# Tuning a nanobody against a MoaD/ThiS family protein

How can a nanobody grip a surface where oily side chains, charged groups and exposed backbone lie side by side? Nonpolar groups tend to gain from burial, whereas charges and backbone amides give up water only at a cost that a partner must repay. The target here, a MoaD/ThiS family protein from a Chloroflexota bacterium, posed that problem.

Target sequence: MVKLILREKEYEVKPGMTLLSALQKISVIPESVIATRDGEMILDDEILKDGDVVKLIAVISGGDSFTTKDTKGH

Starting nanobody: EVQLQASGGGLVQPGGSLRLSCAASGISASDTIDSWYRQAPGKQREVVATILTGGITIYQDSVEGRFTISRDMAKNTVYLQMNSLKPEDTAVYFCNAFDFGRNLRDYWGQGTQVTVSS

Backbone model:
């Protein structure tokens, strides 16, 4: 099984689906979260494997979005 | 026992700067995703900045270019450098660490007040 964690809630989905499909299955709007595995960001086309733990970080904004940059960047 | 200790808040004029610190014990920053959240009165707590294990940083658009999240791995401490502060940045700020290595849970520091006012 794959575990997804959002705030205090845990969800389980079958392995072999994309992150996008998993988010849709648990009724989470993909644009409302940043997804991570092993501390690294994963994108909606990432295939989830058995034993994966996905931490979802809720990004709530009144029209704002989030910007990603590497610490090596400026 | 995991503990996060946040500090560095205060009262500052618009355009000023503050640096928040979050010292961690009982957990290594190499095993965490670290974030700063803020909560203004009557509003929900929102994520402001996040730093991932590979060093990628993620910012709310309203603070991008003004705030910088960073780590000092030797001190096991996460920082939020806040520049060009605006009254809208007034809130209680909280540090958060998610342990993706072992306990698979979030840890929270105590809030530190930031007030930006003339």
């Amino acid at each position: 099984m794959v575990k997804l964690i959002l705030r205090e809630k845990e969800y389980e989905v079958k392995p072999g689906m994309t992150l996008l499909s998993a988010l849709q299955k648990i009724s989470v709007i993909p644009e409302s979260v940043i997804a991570t595995r092993d501390g690294e960001m994963i994108l909606d086309d990432e295939i989830l494997k058995d034993g994966d733990v996905v931490k979802l970080i809720a990004v709530i904004s009144g029209g704002d979005s989030f910007t990603t940059k590497d610490t090596k960047g400026h | 026992e995991v503990q996060l200790q946040a500090s560095g808040g205060g009262l500052v004029q618009p355009g000023g700067s503050l640096r928040l610190s979050c010292a961690a014990s009982g957990i290594s920053a190499s095993d965490t995703i670290d974030s700063w959240y803020r909560q203004a009165p009557g509003k929900q707590r929102e994520v402001v900045a996040t730093i991932l294990t590979g060093g990628i940083t993620i910012y709310q658009d309203s603070v991008e270019g003004r705030f910088t999240i960073s780590r000092d791995m030797a001190k096991n401490t996460v920082y939020l450098q806040m520049n060009s502060l605006k009254p809208e940045d007034t809130a209680v700020y909280f540090c958060n660490a998610f342990d993706f290595g072992r306990n698979l849970r979030d840890y929270w520091g105590q809030g530190t007040q930031v007030t930006v006012s003339s």

All structures were predicted, and every change in binding came from a model's assessment of those interfaces, not from experiment. Residues are numbered sequentially along each chain, without an antibody numbering scheme.

In the starting model, the binder's CDR2 ran along target residues 67 to 71, pairing backbone with backbone. CDR1 touched target Thr36 and Gly39, CDR3 reached Ile5, Asp38, Val53 and Lys55, and framework residues gathered around Phe66. Each trial was compared with the reference, the best design up to that point.

## Trial 1: Ile58→Leu

Ile58→Leu in CDR2 left predicted binding about the same, and the starting design remained the reference. Both isomers rested against target Ile34, Phe66 and Thr68. This largely nonpolar patch apparently tolerated a shift in side-chain branching.

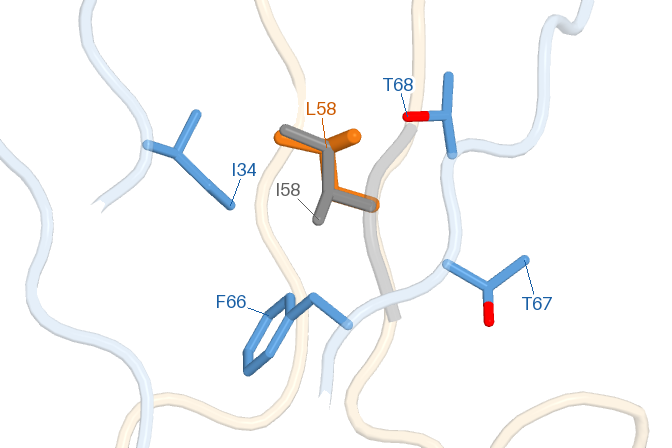
Ile58→Leu near target Ile34, Phe66, Thr67 and Thr68, with the old side chain in gray, the new one in orange and target residues in blue. The close-ups each come from a single predicted structure, whose polar contacts are dashed; a bond that most other predictions lack is treated as absent in the text.

## Trial 2: Ile33→Arg/Gly55→Leu

Ile33→Arg/Gly55→Leu was strongly disfavored by the calculation, and the variant could not be placed reliably on the target. In CDR1, Ile33 had lain against target Thr36 and Gly39, while Gly55 in CDR2 had hydrogen-bonded through its backbone to Thr71. A long charged side chain may have crowded the first site, or leucine may have strained the second; the pair did not separate these possibilities.

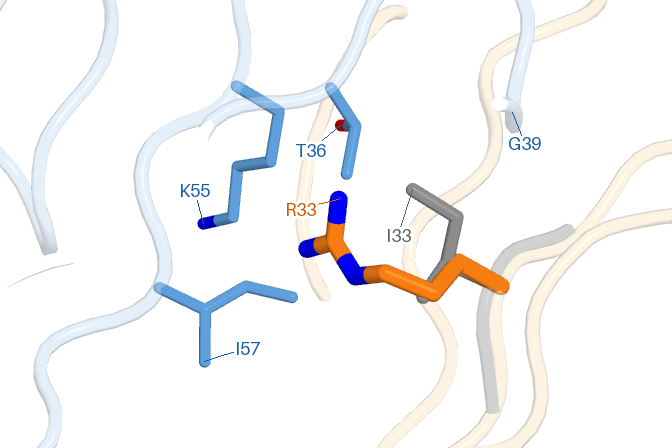
Ile33→Arg, with the variant laid onto the earlier design's pose, near target Thr36, Gly39, Lys55 and Ile57.

## Trial 3: Ile33→Trp

Ile33→Trp alone gave a far poorer predicted binder, again without a dependable binding orientation. Tryptophan is hydrophobic but much bulkier than isoleucine. Together with the arginine variant, this suggested that the space against target Thr36 and Gly39 had little room to spare.

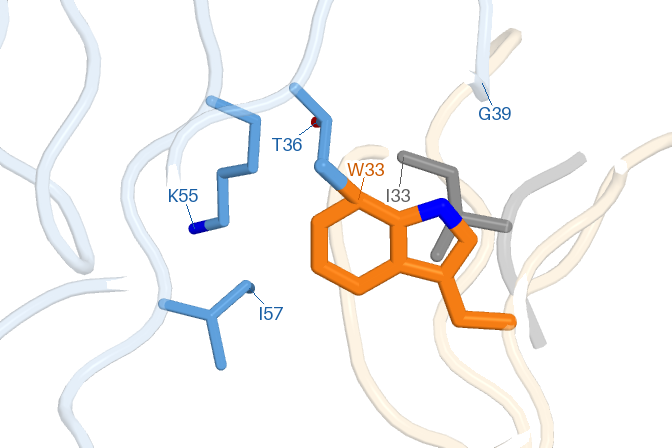
Ile33→Trp near target Thr36, Gly39, Lys55 and Ile57.

## Trial 4: Thr57→Tyr/Tyr59→Asn

With Thr57→Tyr/Tyr59→Asn in CDR2, predicted binding hardly moved, and the pair was not kept. Tyr57 traded threonine's side-chain hydrogen bond to the target Lys69 backbone for packing against Lys69 and Thr71, and binder Thr53 gained a hydrogen bond to target Gly39. Positions 57 and 59 retained their backbone pairing with Lys69 and Thr67, which may explain why such different side chains were tolerated.

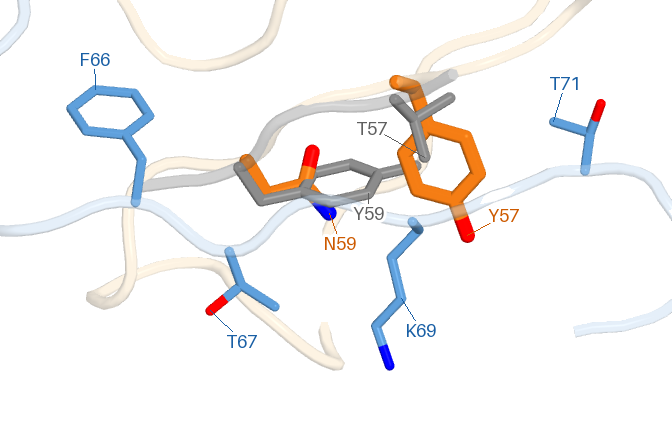
Thr57→Tyr/Tyr59→Asn beside target Phe66, Thr67, Lys69 and Thr71.

## Trial 5: Phe100→Leu/Asp106→Ile

Phe100→Leu/Asp106→Ile in CDR3 was predicted to destabilize the complex severely, leaving no trustworthy arrangement of the partners. Phe100 had covered target Asp38 and Gly39, and Asp106 had formed a salt bridge with target Lys55. The mutations removed both a flat ring and a complementary charge, and either loss could have mattered.

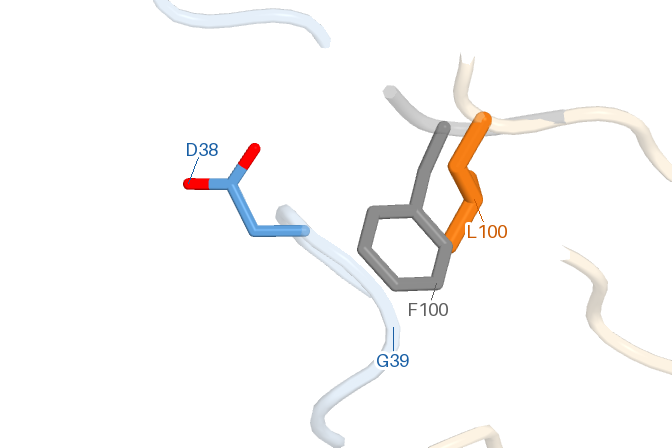
Phe100→Leu beside target Asp38 and Gly39.

## Trial 6: Thr53→Lys

Thr53→Lys in CDR2 was predicted to strengthen binding, and this variant became the reference. Threonine had touched target Gly39 and hydrogen-bonded to it, backbone to backbone. Lysine preserved both interactions, then extended alongside target Glu40 to form a salt bridge. The gain probably came from reaching a neighboring acid without surrendering an existing contact.

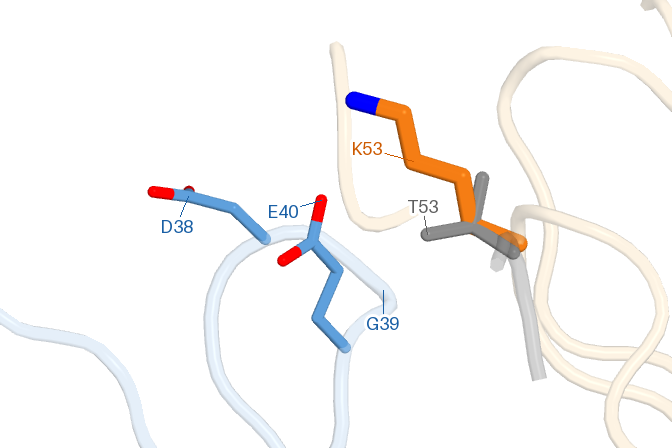
Thr53→Lys near target Asp38, Gly39 and Glu40.

## Trial 7: Phe100→Tyr/Leu104→His

The calculation favored Phe100→Tyr/Leu104→His, and both CDR3 mutations joined Lys53 in the new reference. Tyr100 lay over target Asp38 and Gly39 as phenylalanine had, and His104 took over leucine's contact with Val53. Both replacements added polarity, but the unchanged partners did not explain the gain or show which mutation supplied it.

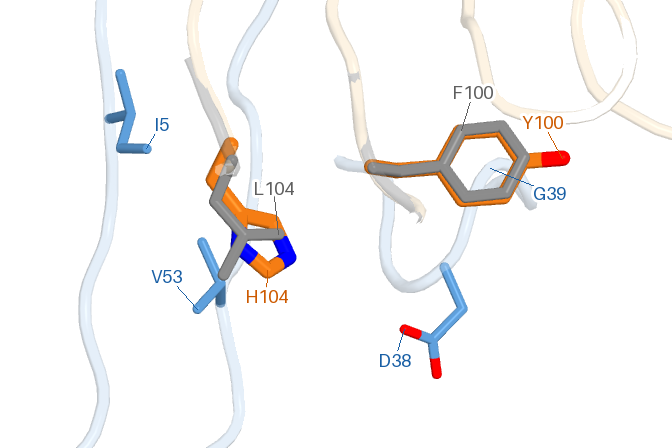
Phe100→Tyr/Leu104→His with target Ile5, Asp38, Gly39 and Val53.

## Trial 8: Gly55→Ala/Tyr59→Trp

Gly55→Ala/Tyr59→Trp made no clear difference to predicted binding and was set aside. Ala55 lost glycine's hydrogen bond to target Thr71, and Trp59 only grazed Thr68 and Lys69 instead of pairing with Thr67. Binder Asp61 also lost its packing and side-chain hydrogen bond with target Ser65. The contacts did not reveal why these losses cost so little.

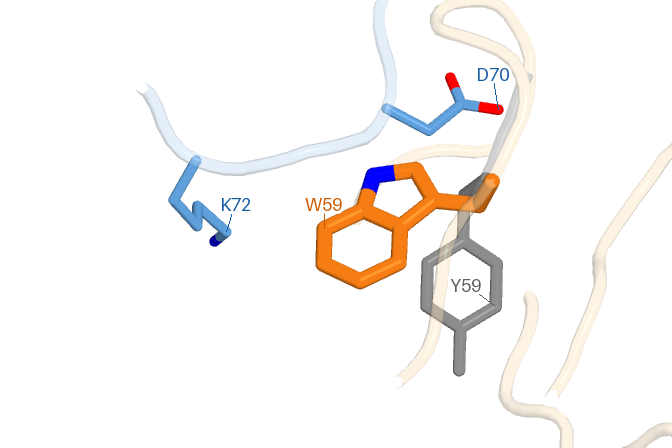
Tyr59→Trp, with the old binder laid onto the new pose, near target Asp70 and Lys72.

## Trial 9: Tyr100→Val

Tyr100→Val produced a poorer predicted binder and was discarded. Valine still touched target Asp38 and Gly39, but binder Lys53 lost its packing and salt bridge with Glu40. A broad ring at position 100 may have helped hold this target loop where CDR2 could engage it, an idea also compatible with the leucine variant of trial 5.

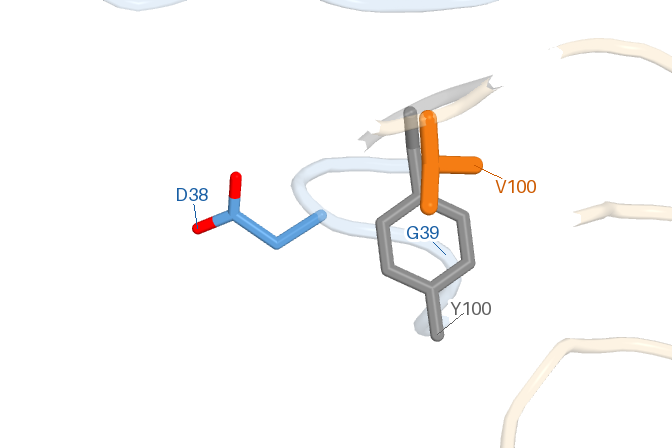
Tyr100→Val beside target Asp38 and Gly39.

## Trial 10: Phe98→Trp/Asn103→Ser

Phe98→Trp/Asn103→Ser in CDR3 was neither favored nor disfavored by the calculation, so the reference stood. Trp98 kept phenylalanine's contacts with target Ile5 and Lys55 and also reached Val53. Neither residue at 103 engaged the target consistently. The larger ring seemed to fit, but an added contact did not amount to a predicted gain.

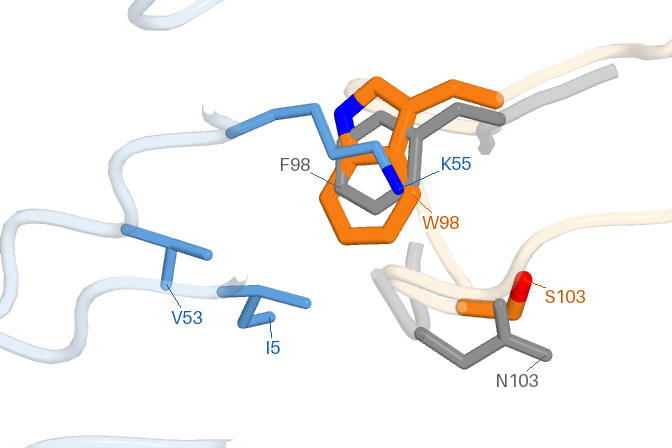
Phe98→Trp/Asn103→Ser with target Ile5, Val53 and Lys55.

## Trial 11: Leu52→Glu/Ile58→Leu

Leu52→Glu/Ile58→Leu in CDR2 was predicted to weaken binding greatly. Leu52 had nestled against target Met41, whereas glutamate merely brushed Gly39, Glu40 and Met41, and the salt bridge from binder Lys53 disappeared. Leu58 kept the reference's contacts with target Ile34, Met41 and Phe66 and added Thr68.

Since Ile58→Leu had been neutral in trial 1, Glu52 was the likelier cause. It replaced a hydrophobic partner for methionine with a negative charge close to the target's own Glu40.

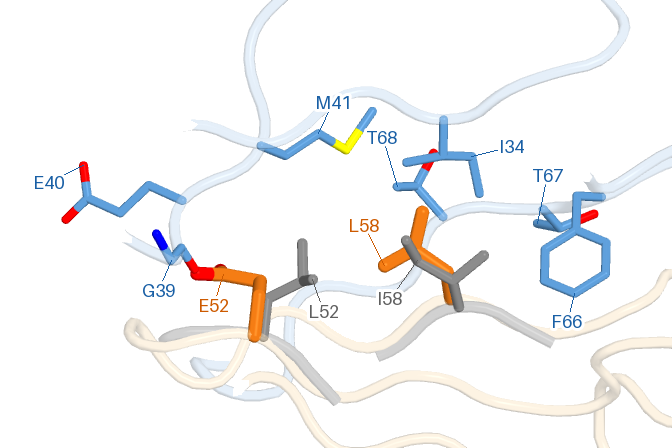
Leu52→Glu/Ile58→Leu among target Ile34, Gly39, Glu40, Met41, Phe66, Thr67 and Thr68.

## Trial 12: Gly54→Lys

After Gly54→Lys in CDR2, the predicted stability of the complex was essentially unchanged, and the mutation was not adopted. Glycine had only skimmed target Lys72; lysine lay against Glu40 and formed a salt bridge. Because binder Lys53 already paired with that acid, another positive charge may have had little to add.

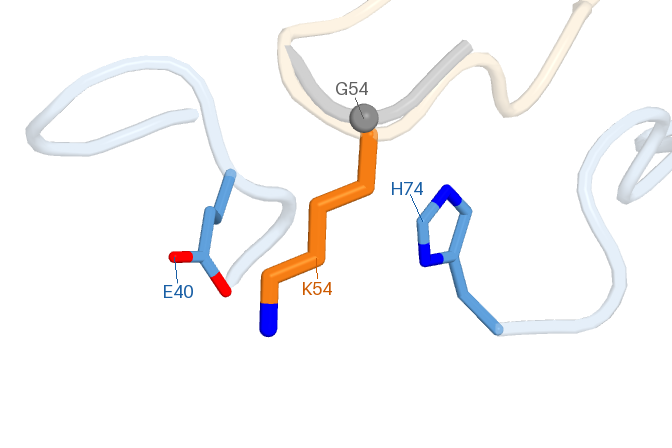
Gly54→Lys with target Glu40 and His74.

## Trial 13: Tyr100→Phe

Reverting Tyr100→Phe gave a comparable predicted binder, and tyrosine stayed in the reference. Either ring covered target Asp38 and Gly39, so the hydroxyl appeared dispensable. This variant also isolated His104 from its partner in trial 7, pointing to histidine as the likelier source of that gain.

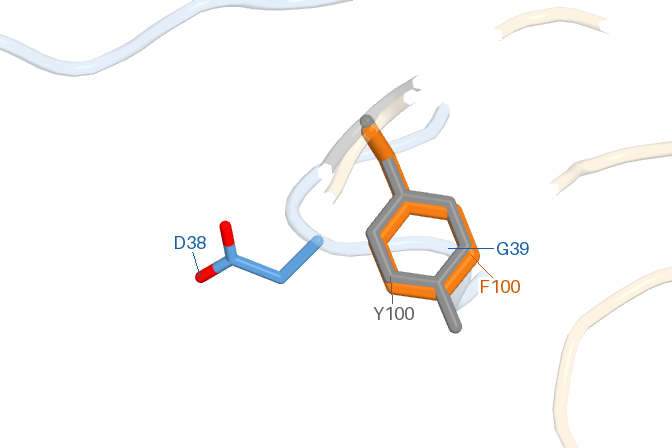
Tyr100→Phe beside target Asp38 and Gly39.

## Trial 14: Ile58→Leu

Ile58→Leu, now tested alone in the current reference, had no appreciable effect on predicted binding and was not retained. Leucine kept contact with target Ile34 but not with Met41 or Phe66. That loss carried no evident penalty, which supported blaming Glu52 in trial 11.

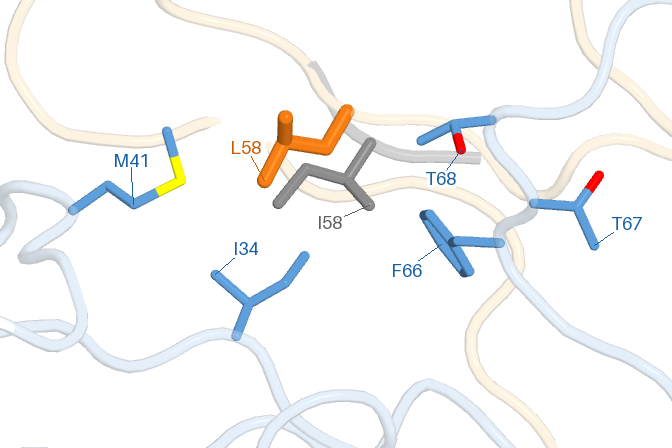
Ile58→Leu near target Ile34, Met41, Phe66, Thr67 and Thr68.

## Trial 15: Tyr59→Lys

The calculation rated Tyr59→Lys about level with the reference, which was kept. Lysine maintained the backbone hydrogen bond to target Thr67. With asparagine and tryptophan also tolerated in paired mutations, the side chain at 59 seemed to contribute little.

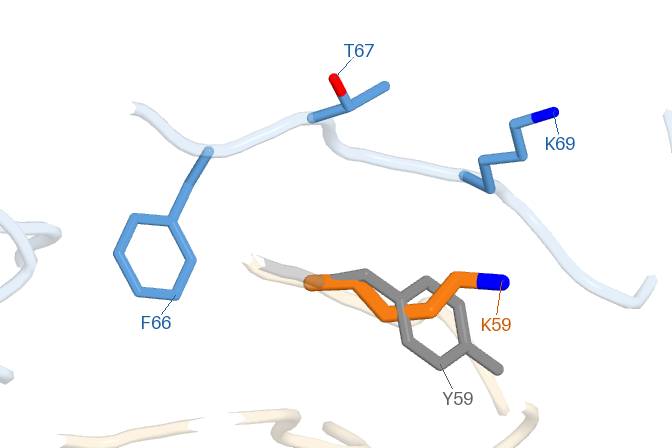
Tyr59→Lys near target Phe66, Thr67 and Lys69.

## Trial 16: Phe98→Trp/Gly101→Lys

Phe98→Trp/Gly101→Lys in CDR3 brought no real change in predicted binding and was not carried forward. Trp98 met target Ile5 and Lys55, just as phenylalanine had. Like glycine, Lys101 made no lasting target contact, so its charge presumably went unused.

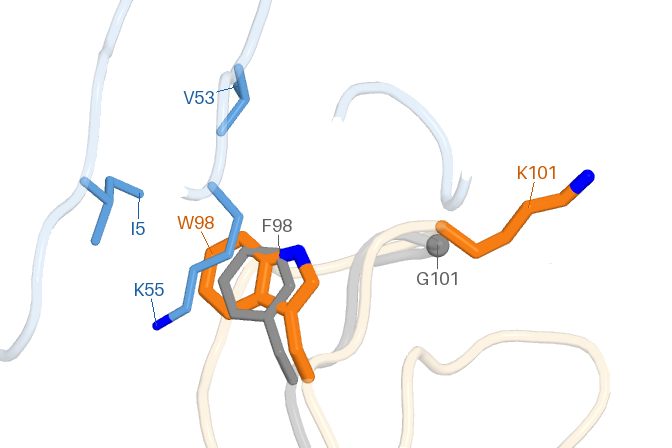
Phe98→Trp/Gly101→Lys with target Ile5, Val53 and Lys55.

## The resulting design

The best design was the reference established in trial 7, carrying Thr53→Lys/Phe100→Tyr/Leu104→His. It was a far better predicted binder than the starting nanobody, and its interface was modelled with confidence.

Final nanobody: EVQLQASGGGLVQPGGSLRLSCAASGISASDTIDSWYRQAPGKQREVVATILKGGITIYQDSVEGRFTISRDMAKNTVYLQMNSLKPEDTAVYFCNAFDYGRNHRDYWGQGTQVTVSS

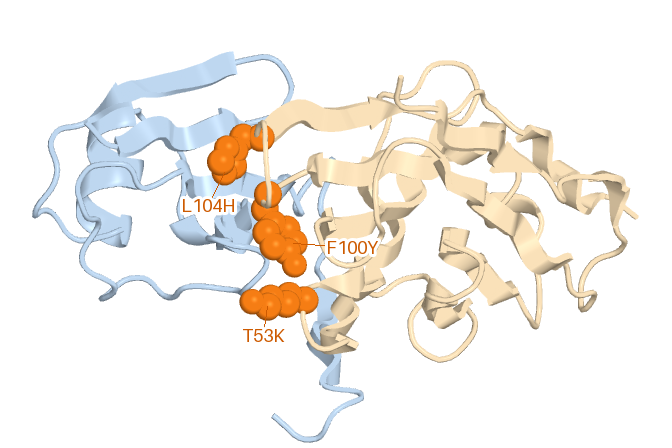
The whole final complex, with the target in pale blue, the binder in pale orange and the side chains that differ from the start as orange spheres.

## What this target wants from a binder

Around the target's Thr36 to Met41 segment, the predictions favored a compact hydrophobe at binder position 33, leucine at 52 against Met41, lysine at 53 reaching Glu40, and an aromatic ring at 100 over Asp38 and Gly39. Histidine at 104, beside target Val53, also appeared helpful, for reasons the contacts left open.

Elsewhere, the favored design kept isoleucine at 58 against target Ile34 and Phe66, though leucine served equally, and an aromatic ring at 98 against Ile5 and Lys55. Binder positions 57 and 59 paired with the target backbone and tolerated varied side chains. Binder Asp106 and Glu64 formed salt bridges with target Lys55 and Lys69, while Val47, Gln60 and Asp61 supplied further framework contacts, although none of these five was tested alone.

The predictions argued against bulk at 33, an acid at 52, a small aliphatic side chain at 100, and removing that ring together with the charge at 106. They offered no reward for a lysine that found no partner or shared one already engaged.